Nanobody edits at a helix and loop site on BenM

An aspartate near the end of a helix lies at the center of this site on BenM, an HTH-type transcriptional regulator from Pseudomonadota. A short glycine-containing loop follows it, with an arginine-bearing helix on one side and a largely hydrophobic strand on the other. All structures and binding outcomes here are computed predictions, not measurements.

Target sequence: MQSNFLELVKVFVEIVDAGSLTRAAENLRMHRPAVTRALQQLEHSNGVRLLQRTTRQIYLTPEGKDFYHRSKP

Starting nanobody (VHH), numbered sequentially along the chain: QVQLVESGGGLVQPGGSLRLSCAASGFTFSSSVMGWFRQDPGKEREFVAALNDPLGSTAYADSVKGRFTISRDNAKNTLYLQMNNPKPEDTAVYYCARLRRFSSRLTVSDVDYWGQGTQVTVSS

Folding the sequences together gives this model.
């Protein structure tokens, strides 16, 4: 198992809880590109898309909703 | 500049209904976690309701569950609180708030911007 998997999951959960990648980056004190890369790494390792993005908002895919509920303590 | 302007407060009879509105500007409303808090005279502000679009989830204080409904209209940049069957204990100043994050247990420490407040008085 990758040593950073739990860190990727924490970033994903924060993206959902904060409502945007930008707000998640602020809350986690991370640079925005690092938040994007963490999300992409998590999606790649699971073989699914967890989020869909438009210009103005994000929303969870069905797979993303399931993953979120399994990951939230 | 972030602005949150509440409206729709006033006097309501117990068992009636009232809808509060919050006009938002100065930020991307549709990607923000929004909520309502209220303050009784002489007490700290307390959580009422919150909404998170990506999750499609809402949270409510136990005292208002089943009576109040939070919603939003992203086209109008407006947050709503529908107050059905209000009780005298719901009398308070109601504040629109932008939150740093969504959670099932929210306090004033989670708020990064406050509105000016609107008074709701439920007659006894």
């Amino acid at each position: 198992m990758q040593s950073n998997f739990l860190e990727l999951v924490k970033v994903f959960v924060e993206i959902v809880d904060a409502g945007s990648l930008t707000r998640a980056a602020e809350n986690l004190r991370m640079h925005r590109p690092a938040v994007t890369r963490a999300l992409q790494q998590l999606e790649h390792s699971n073989g699914v898309r967890l989020l869909q993005r438009t210009t103005r908002q994000i929303y969870l895919t069905p797979e993303g909703k399931d993953f979120y509920h399994r990951s939230k303590p | 500049q972030v602005q949150l302007v509440e409206s729709g407060g006033g006097l309501v009879q117990p068992g009636g209904s009232l809808r509060l509105s919050c006009a938002a500007s100065g930020f991307t409303f549709s990607s923000s976690v929004m909520g309502w808090f209220r303050q009784d005279p002489g007490k700290e502000r307390e959580f009422v309701a919150a909404l998170n679009d990506p999750l499609g989830s809402t949270a409510y204080a136990d005292s208002v569950k089943g009576r109040f409904t939070i919603s939003r209209d992203n086209a109008k940049n407006t947050l709503y609180l529908q107050m059905n069957n209000p009780k005298p204990e719901d009398t308070a100043v109601y504040y629109c708030a932008r939150l740093r994050r969504f959670s099932s247990r929210l306090t004033v420490s989670d708020v990064d911007y406050w509105g000016q407040g609107t008074q709701v008085t439920v007659s006894s």

In the starting design, the binder's CDR1 contacts the target's Ala18 and Arg56, and CDR2 lies against the target's Val16, Gly19, Ile58 and Tyr68. CDR3 meets the target's charged Glu14, Asp17 and Arg23, along with Asn27. Every edit is to the binder, and each variant is built on and compared with the best design so far.

(1) With Ser31Asp in CDR1 and Ser57Arg in CDR2, predicted binding is improved. Ser31 only grazes the target, whereas Asp31 packs against the target's Ser20. Ser57 has no stable contact, but the longer, positive Arg57 forms a salt bridge with the target's Asp17 and hydrogen bonds to its Tyr68 and Val16 backbone. These gains plausibly outweigh a lost hydrogen bond from the binder's Ser30 to the target's Arg56 backbone. Both edits are carried forward.

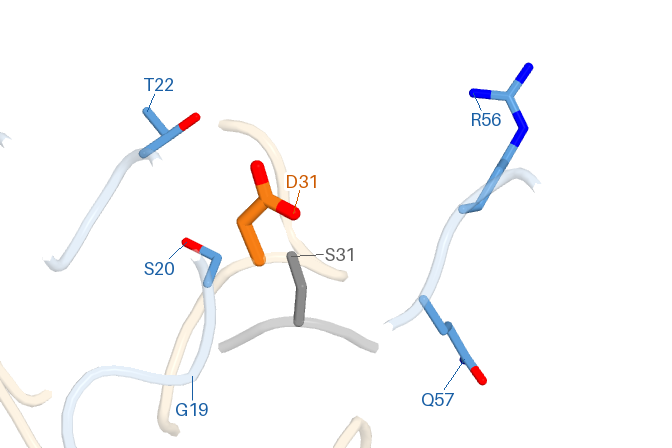
Ser31Asp near the target's Gly19, Ser20, Thr22, Arg56 and Gln57, with the old side chain gray, the new one orange and target residues blue. The close-ups each come from a single predicted structure, whose polar contacts are dashed; a bond that most other predictions lack is treated as absent in the text.

(2) The variant carrying Ser30Asp in CDR1 and Phe102Trp in CDR3 scores below the best design so far. Ser30 only brushes the target's Arg56, while Phe102 makes a backbone-to-backbone hydrogen bond with the target's Asp17. A larger ring might disturb that bond, but the variant has no reliable placement from which to judge.

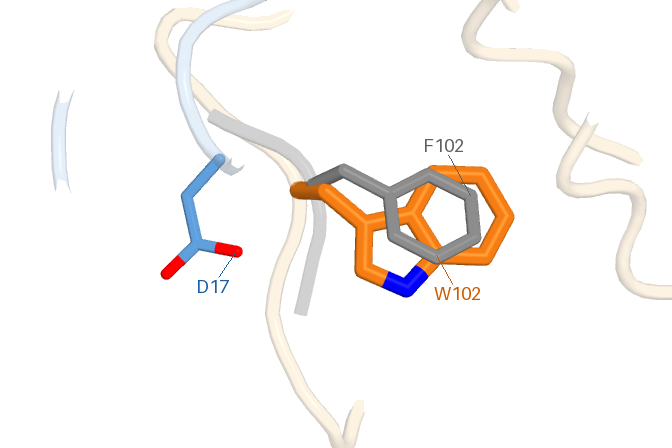
Phe102Trp beside the target's Asp17.

(3) Ser32Val in CDR1 with Arg98Glu in CDR3 is predicted to diminish binding sharply. Ser32 lightly touches the target's Arg23, and the binder's Arg98 sits close to that same positive charge. Glutamate would seem a better partner, yet no dependable complex emerges. The earlier contacts do not explain this result.

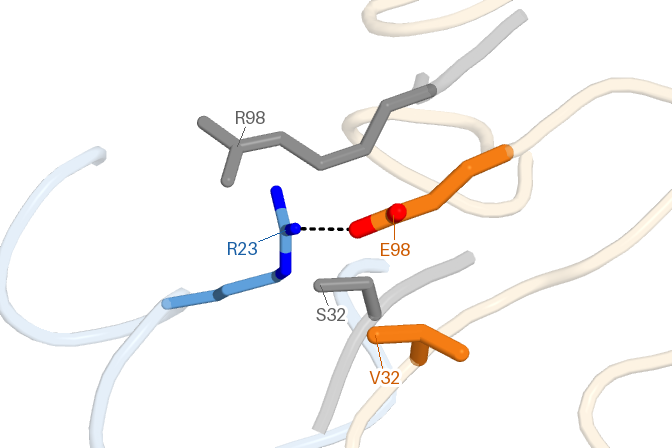
Arg98Glu and Ser32Val near the target's Arg23.

(4) Asn52Ser in CDR2 and Asp112Glu in CDR3 leave predicted binding essentially unchanged, and neither is kept. The shorter Ser52 loses the asparagine's hydrogen bond to the target's Val16 backbone and only skims its Gly19. Glu112 preserves the salt bridge to the target's Arg23. This suggests that either acid can serve at 112 and that the bond from 52 is dispensable in this pairing.

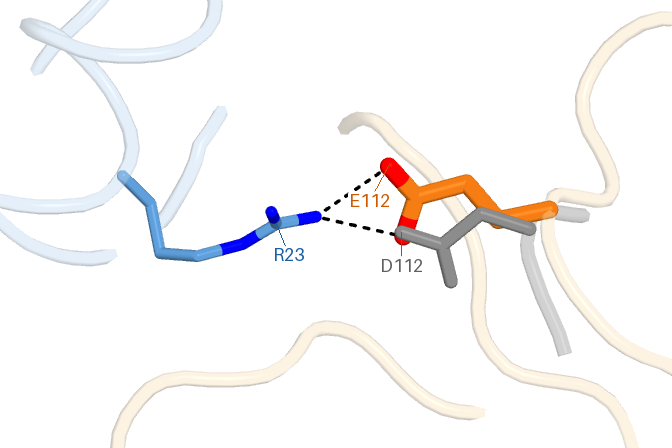
Ser-free view of Asp112Glu beside the target's Arg23.

(5) Ser30Gly with Leu99Arg, in CDR1 and CDR3, scores far below the best design so far, and its position on the target is uncertain. Ser30 makes little contact, but the backbone of Leu99 hydrogen bonds to the target's Arg23. Another positive charge nearby could repel that arginine, and glycine could loosen CDR1.

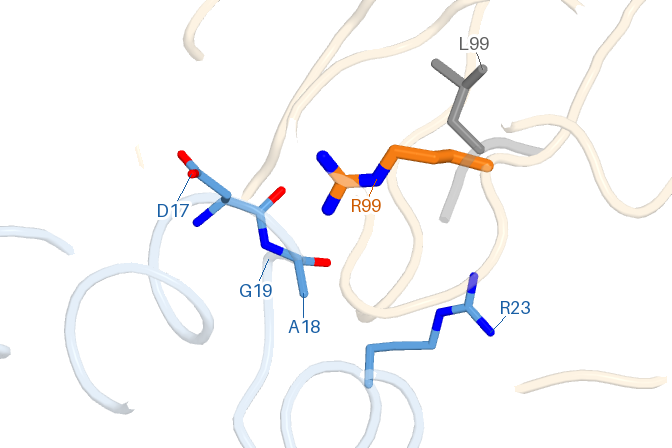
Leu99Arg laid onto the earlier design's pose, with the target's Asp17, Ala18, Gly19 and Arg23.

(6) For Pro54Tyr in CDR2 and Arg100Glu in CDR3, predicted binding is greatly reduced. Pro54 rests lightly by the target's Gly19, Ile58 and Tyr59, and Arg100 uses its backbone to hydrogen bond with the target's Asn27. The variant cannot be placed with confidence. Tyrosine may be too large for the space, or the charge reversal may disfavor CDR3's approach to the target's acidic residues.

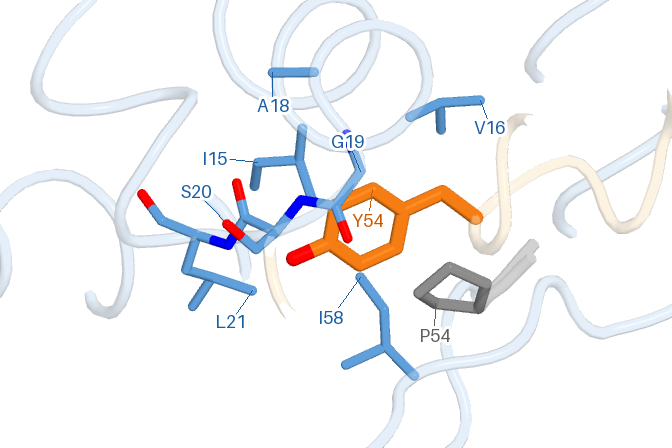
Pro54Tyr overlaid on the earlier pose, among target residues including Val16, Gly19 and Ile58.

(7) Val33Phe in CDR1 together with Leu55Tyr in CDR2 is predicted to impair binding severely. The binder's Val33 and Leu55 pack against the target's Ala18 and Val16, respectively. Both edits put rigid rings where aliphatic side chains already meet the target, so crowding is a plausible reason that no convincing complex is found.

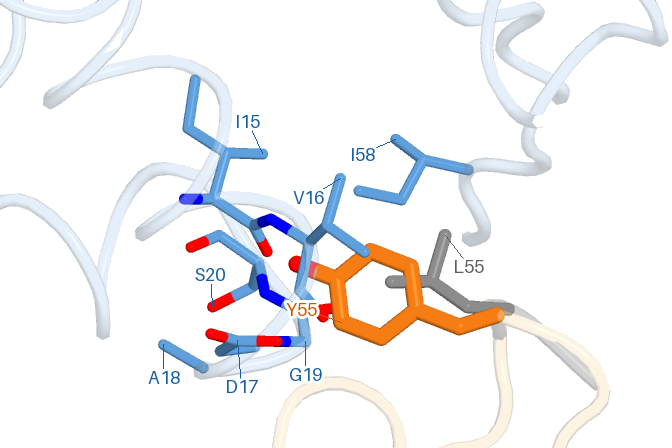
Leu55Tyr superimposed on the earlier pose, near target residues including Val16, Asp17 and Ile58.

(8) Ser32Tyr with Pro54Phe scores below the best design so far. The original residues make only glancing contacts, Ser32 with the target's Arg23 and Pro54 with its Gly19, Ile58 and Tyr59. Larger side chains might fill these gaps, but the binding geometry becomes uncertain. As in variant 6, a ring at 54 may fit poorly, although neither variant tests it alone.

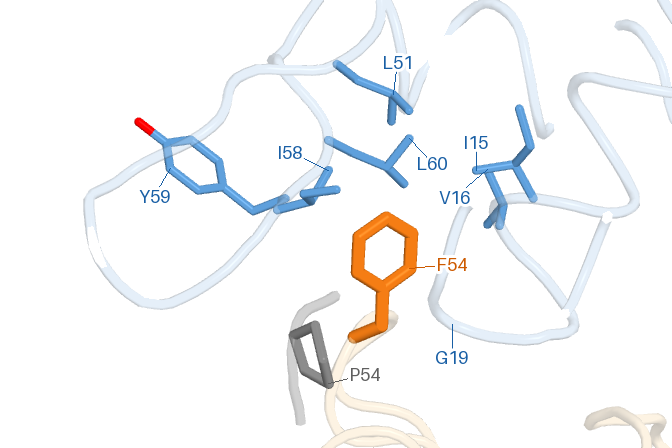
Pro54Phe among target residues including Val16, Gly19, Ile58 and Tyr59.

(9) Predicted binding is much reduced by Leu99Ile and Phe102Arg, both in CDR3. The original residues hydrogen bond through their backbones, 99 to the target's Arg23 and 102 to its Asp17. New side chains could in principle preserve those bonds, but no trustworthy arrangement results. A third consecutive arginine, or the loss of the phenyl ring, may alter the loop's shape.

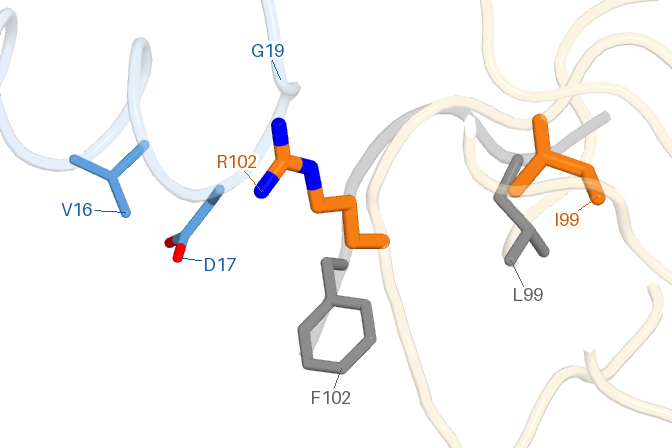
Phe102Arg and Leu99Ile, with the target's Val16, Asp17 and Gly19.

(10) Arg57Phe combined with Phe102Asn is predicted to diminish binding markedly, and the complex is poorly defined. Phenylalanine cannot reproduce Arg57's salt bridge to the target's Asp17 or its hydrogen bonds to the target's Val16 and Tyr68. Residue 102 also bonds to Asp17, through its backbone, so the pair may weaken the hold on that aspartate from both CDR2 and CDR3.

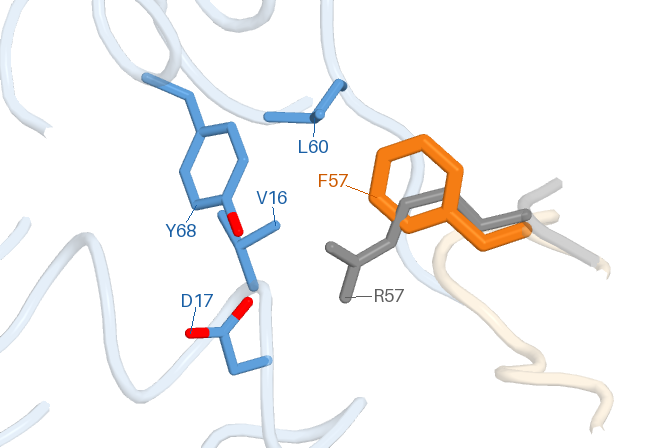
Arg57Phe laid onto the earlier pose, with the target's Val16, Asp17, Leu60 and Tyr68.

(11) The Ser30Thr and Asn52Lys variant scores far below the best design so far and has no settled placement. Ser30 is at the fringe, by the target's Arg56, while Asn52 hydrogen bonds to the target's Val16 backbone. Variant 4 tolerates losing that bond, so lysine's length and charge are a likelier difficulty, though threonine may contribute.

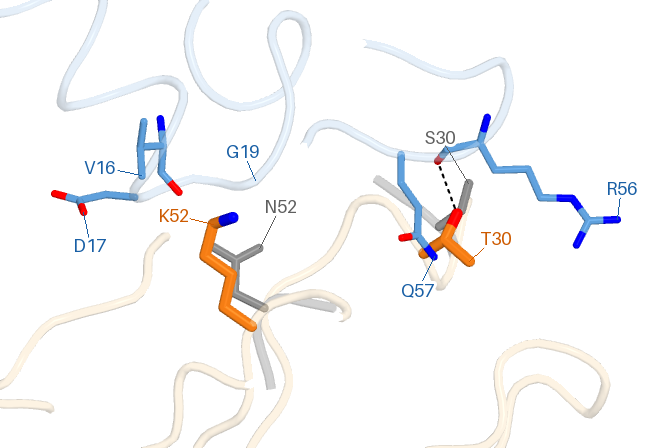
Asn52Lys and Ser30Thr, with the target's Val16, Asp17, Gly19, Arg56 and Gln57.

(12) Val33Tyr and Arg98Met are predicted to impair binding strongly. Methionine removes a positive charge near the target's Arg23, while tyrosine replaces the compact valine packed on the target's Ala18. No reliable complex is obtained. Read with variants 3 and 7, this could mean that 33 has little spare room, that Arg98 is useful despite its charge, or both.

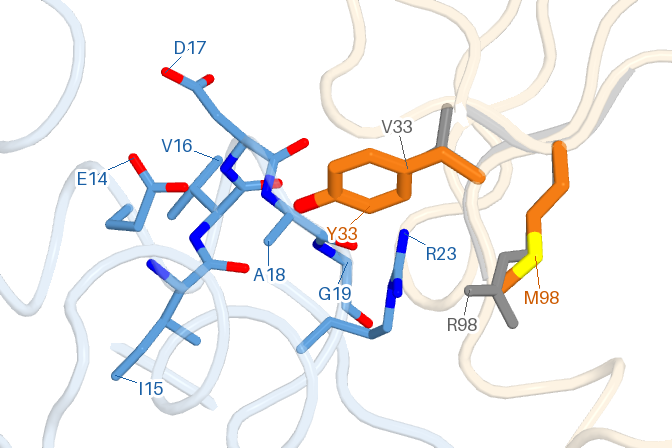
Val33Tyr and Arg98Met overlaid on the earlier pose, near target residues including Asp17, Ala18 and Arg23.

(13) With Asn52Asp in CDR2 and Arg101Leu in CDR3, predicted binding is heavily reduced and the docking is uncertain. Arg101 forms a salt bridge with the target's Glu14 and packs on its Asp17, and leucine cannot supply that charge. Aspartate at 52 cannot donate asparagine's hydrogen bond to the target's Val16 backbone. Both edits make the binder more negative opposite an acidic surface, a likely mismatch.

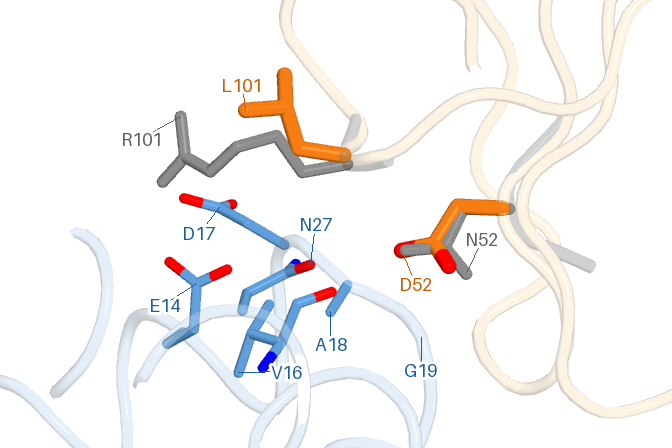
Arg101Leu and Asn52Asp set on the earlier pose, near target residues including Glu14, Val16 and Asp17.

(14) The adjacent CDR2 edits Pro54Ile and Leu55Val are predicted to boost binding. Where proline makes only light contact, Ile54 packs against the target's Val16, Ile58 and Tyr59. Val55 gives up leucine's contact with Val16 and packs on the target's Leu60, while the binder's Arg98 gains packing against the target's Arg23. Branched aliphatic side chains appear to suit the hydrophobic surface between helix and strand. Both edits join the best design so far.

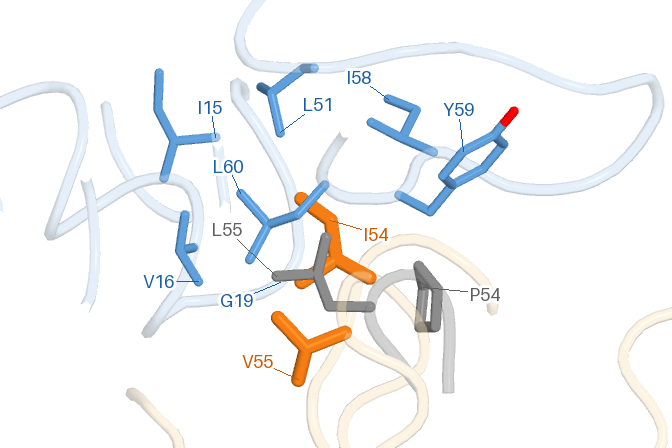
Pro54Ile and Leu55Val among target residues including Val16, Ile58, Tyr59 and Leu60.

(15) Asn52Leu with Arg100Asn scores far below the best design so far, with no clear binding orientation. Leucine cannot make Asn52's hydrogen bond to the target's Val16 backbone. Arg100 contacts the target's Asn27 through its own backbone, so any effect of replacing it may come from loop shape or overall charge. The contacts do not show which edit is responsible.

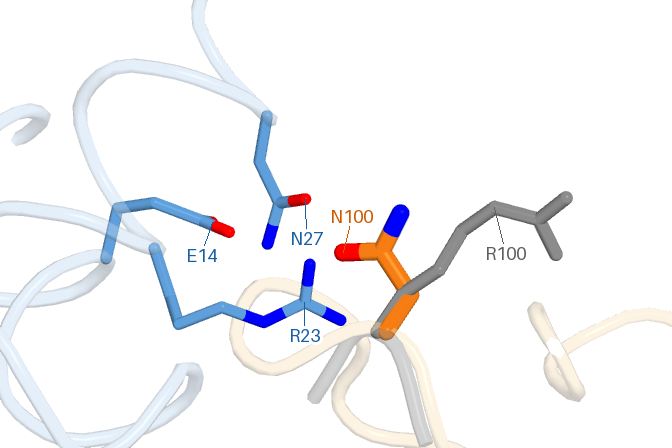
Arg100Asn laid onto the earlier pose, with the target's Glu14, Arg23 and Asn27.

(16) In CDR3, Leu99Gln and Asp112Tyr are predicted to diminish binding greatly. Both original residues engage the target's Arg23, Leu99 by a backbone hydrogen bond and Asp112 by a salt bridge. Tyrosine removes the complementary charge, and polar glutamine may support the loop differently from leucine. Either could explain why the variant lacks a dependable placement.

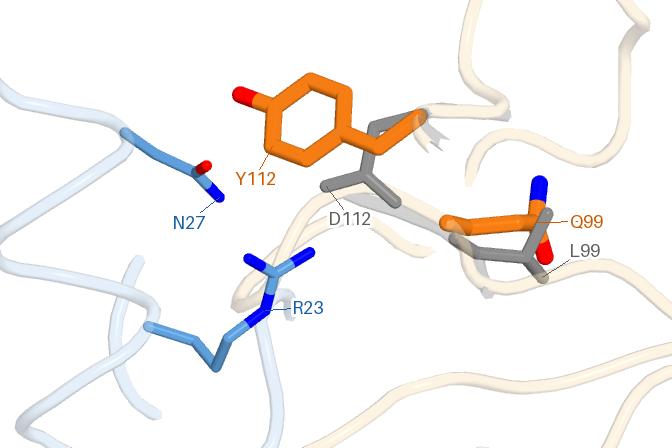
Asp112Tyr and Leu99Gln superimposed on the earlier pose, beside the target's Arg23 and Asn27.

(17) Asp53Pro in CDR2 with Leu99Val in CDR3 is predicted to improve binding substantially. Asp53 has no consistent contact, whereas Pro53 packs on the target's Gly19. Val99 retains the backbone hydrogen bond to the target's Arg23. The binder's Val55 now packs on the target's Gln57 and Tyr59 and makes a backbone-to-backbone hydrogen bond with its Ile58. Proline may shape CDR2 to lie along the strand, though its effect is not isolated from valine's. Both edits are retained.

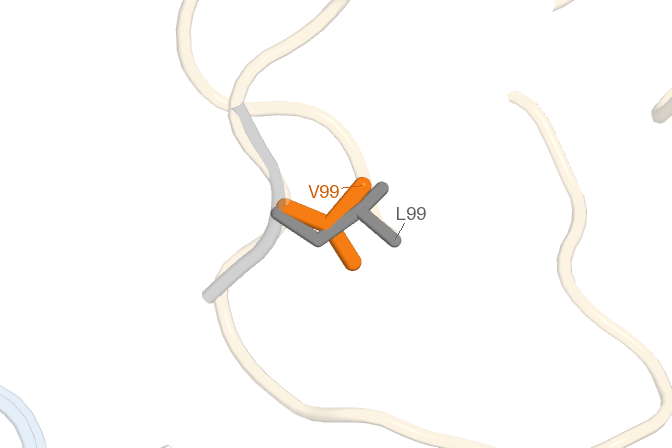
Leu99Val, with no target residue close enough to be drawn.

(18) Asn52Leu paired with Asp112Gln scores far below the best design so far. Leu52 trades the hydrogen bond to the target's Val16 for packing on Val16 and Asp17, and neutral Gln112 loses the salt bridge to the target's Arg23. The binder's Asp31 leaves the target's Ser20 to pair with Arg23 instead, and Pro53 loses contact with the target's Gly19. Val55 gains packing on the target's Leu60, but the new contacts apparently do not make up for those lost.

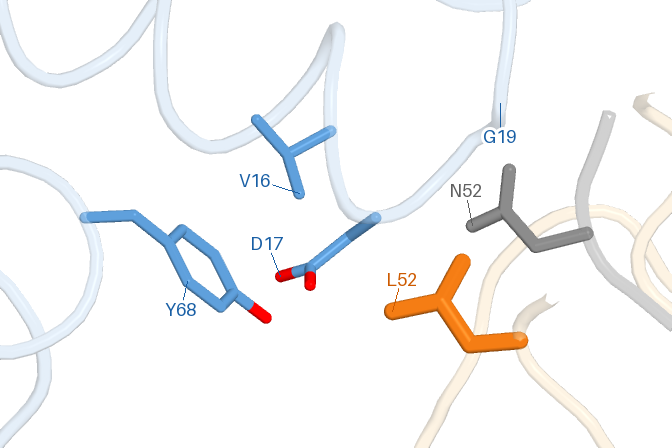
Asn52Leu with the target's Val16, Asp17, Gly19 and Tyr68.

The best design overall is variant 17, which carries Ser31Asp, Asp53Pro, Pro54Ile, Leu55Val, Ser57Arg and Leu99Val. Its predicted binding is greatly improved over the start, and its interface is modelled with confidence.

Final sequence: QVQLVESGGGLVQPGGSLRLSCAASGFTFSDSVMGWFRQDPGKEREFVAALNPIVGRTAYADSVKGRFTISRDNAKNTLYLQMNNPKPEDTAVYYCARVRRFSSRLTVSDVDYWGQGTQVTVSS

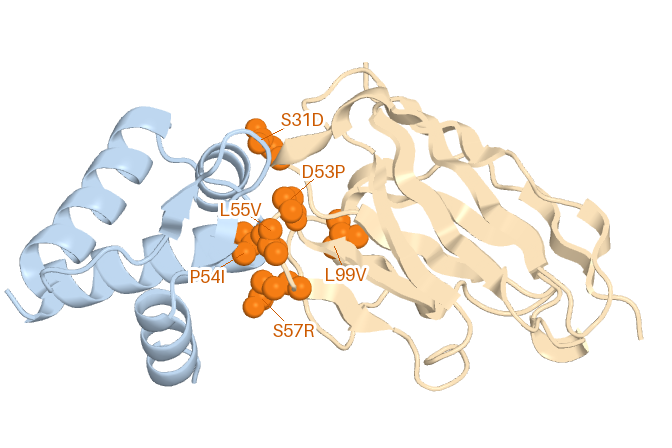
The whole final complex, with the target pale blue, the binder pale orange and side chains that differ from the start as orange spheres.

The predictions favor a binder that matches each part of this site, although paired edits leave individual contributions uncertain. The target's Asp17 and Glu14 are met by arginines at binder positions 57 and 101, with Arg57 also reaching the target's Tyr68. The target's Arg23 is best met by an acid at 112, either aspartate or glutamate. The hydrophobic surface around the target's Val16, Gly19, Ile58 and Tyr59 suits proline at 53, isoleucine at 54 and valine at 55. A compact valine at 33 covers the target's Ala18, aspartate at 31 sits on its Ser20, and a small polar residue suits 52.

Binder positions 99, 100 and 102 bond through their backbones to the target's Arg23, Asn27 and Asp17, and the favored side chains there are valine, arginine and phenylalanine. The predictions argue against aromatic rings at 33, 54 and 55, larger or charged residues at 52, and removing the charges at 57, 101 or 112. They also favor keeping Arg98, despite the like charge beside it on the target.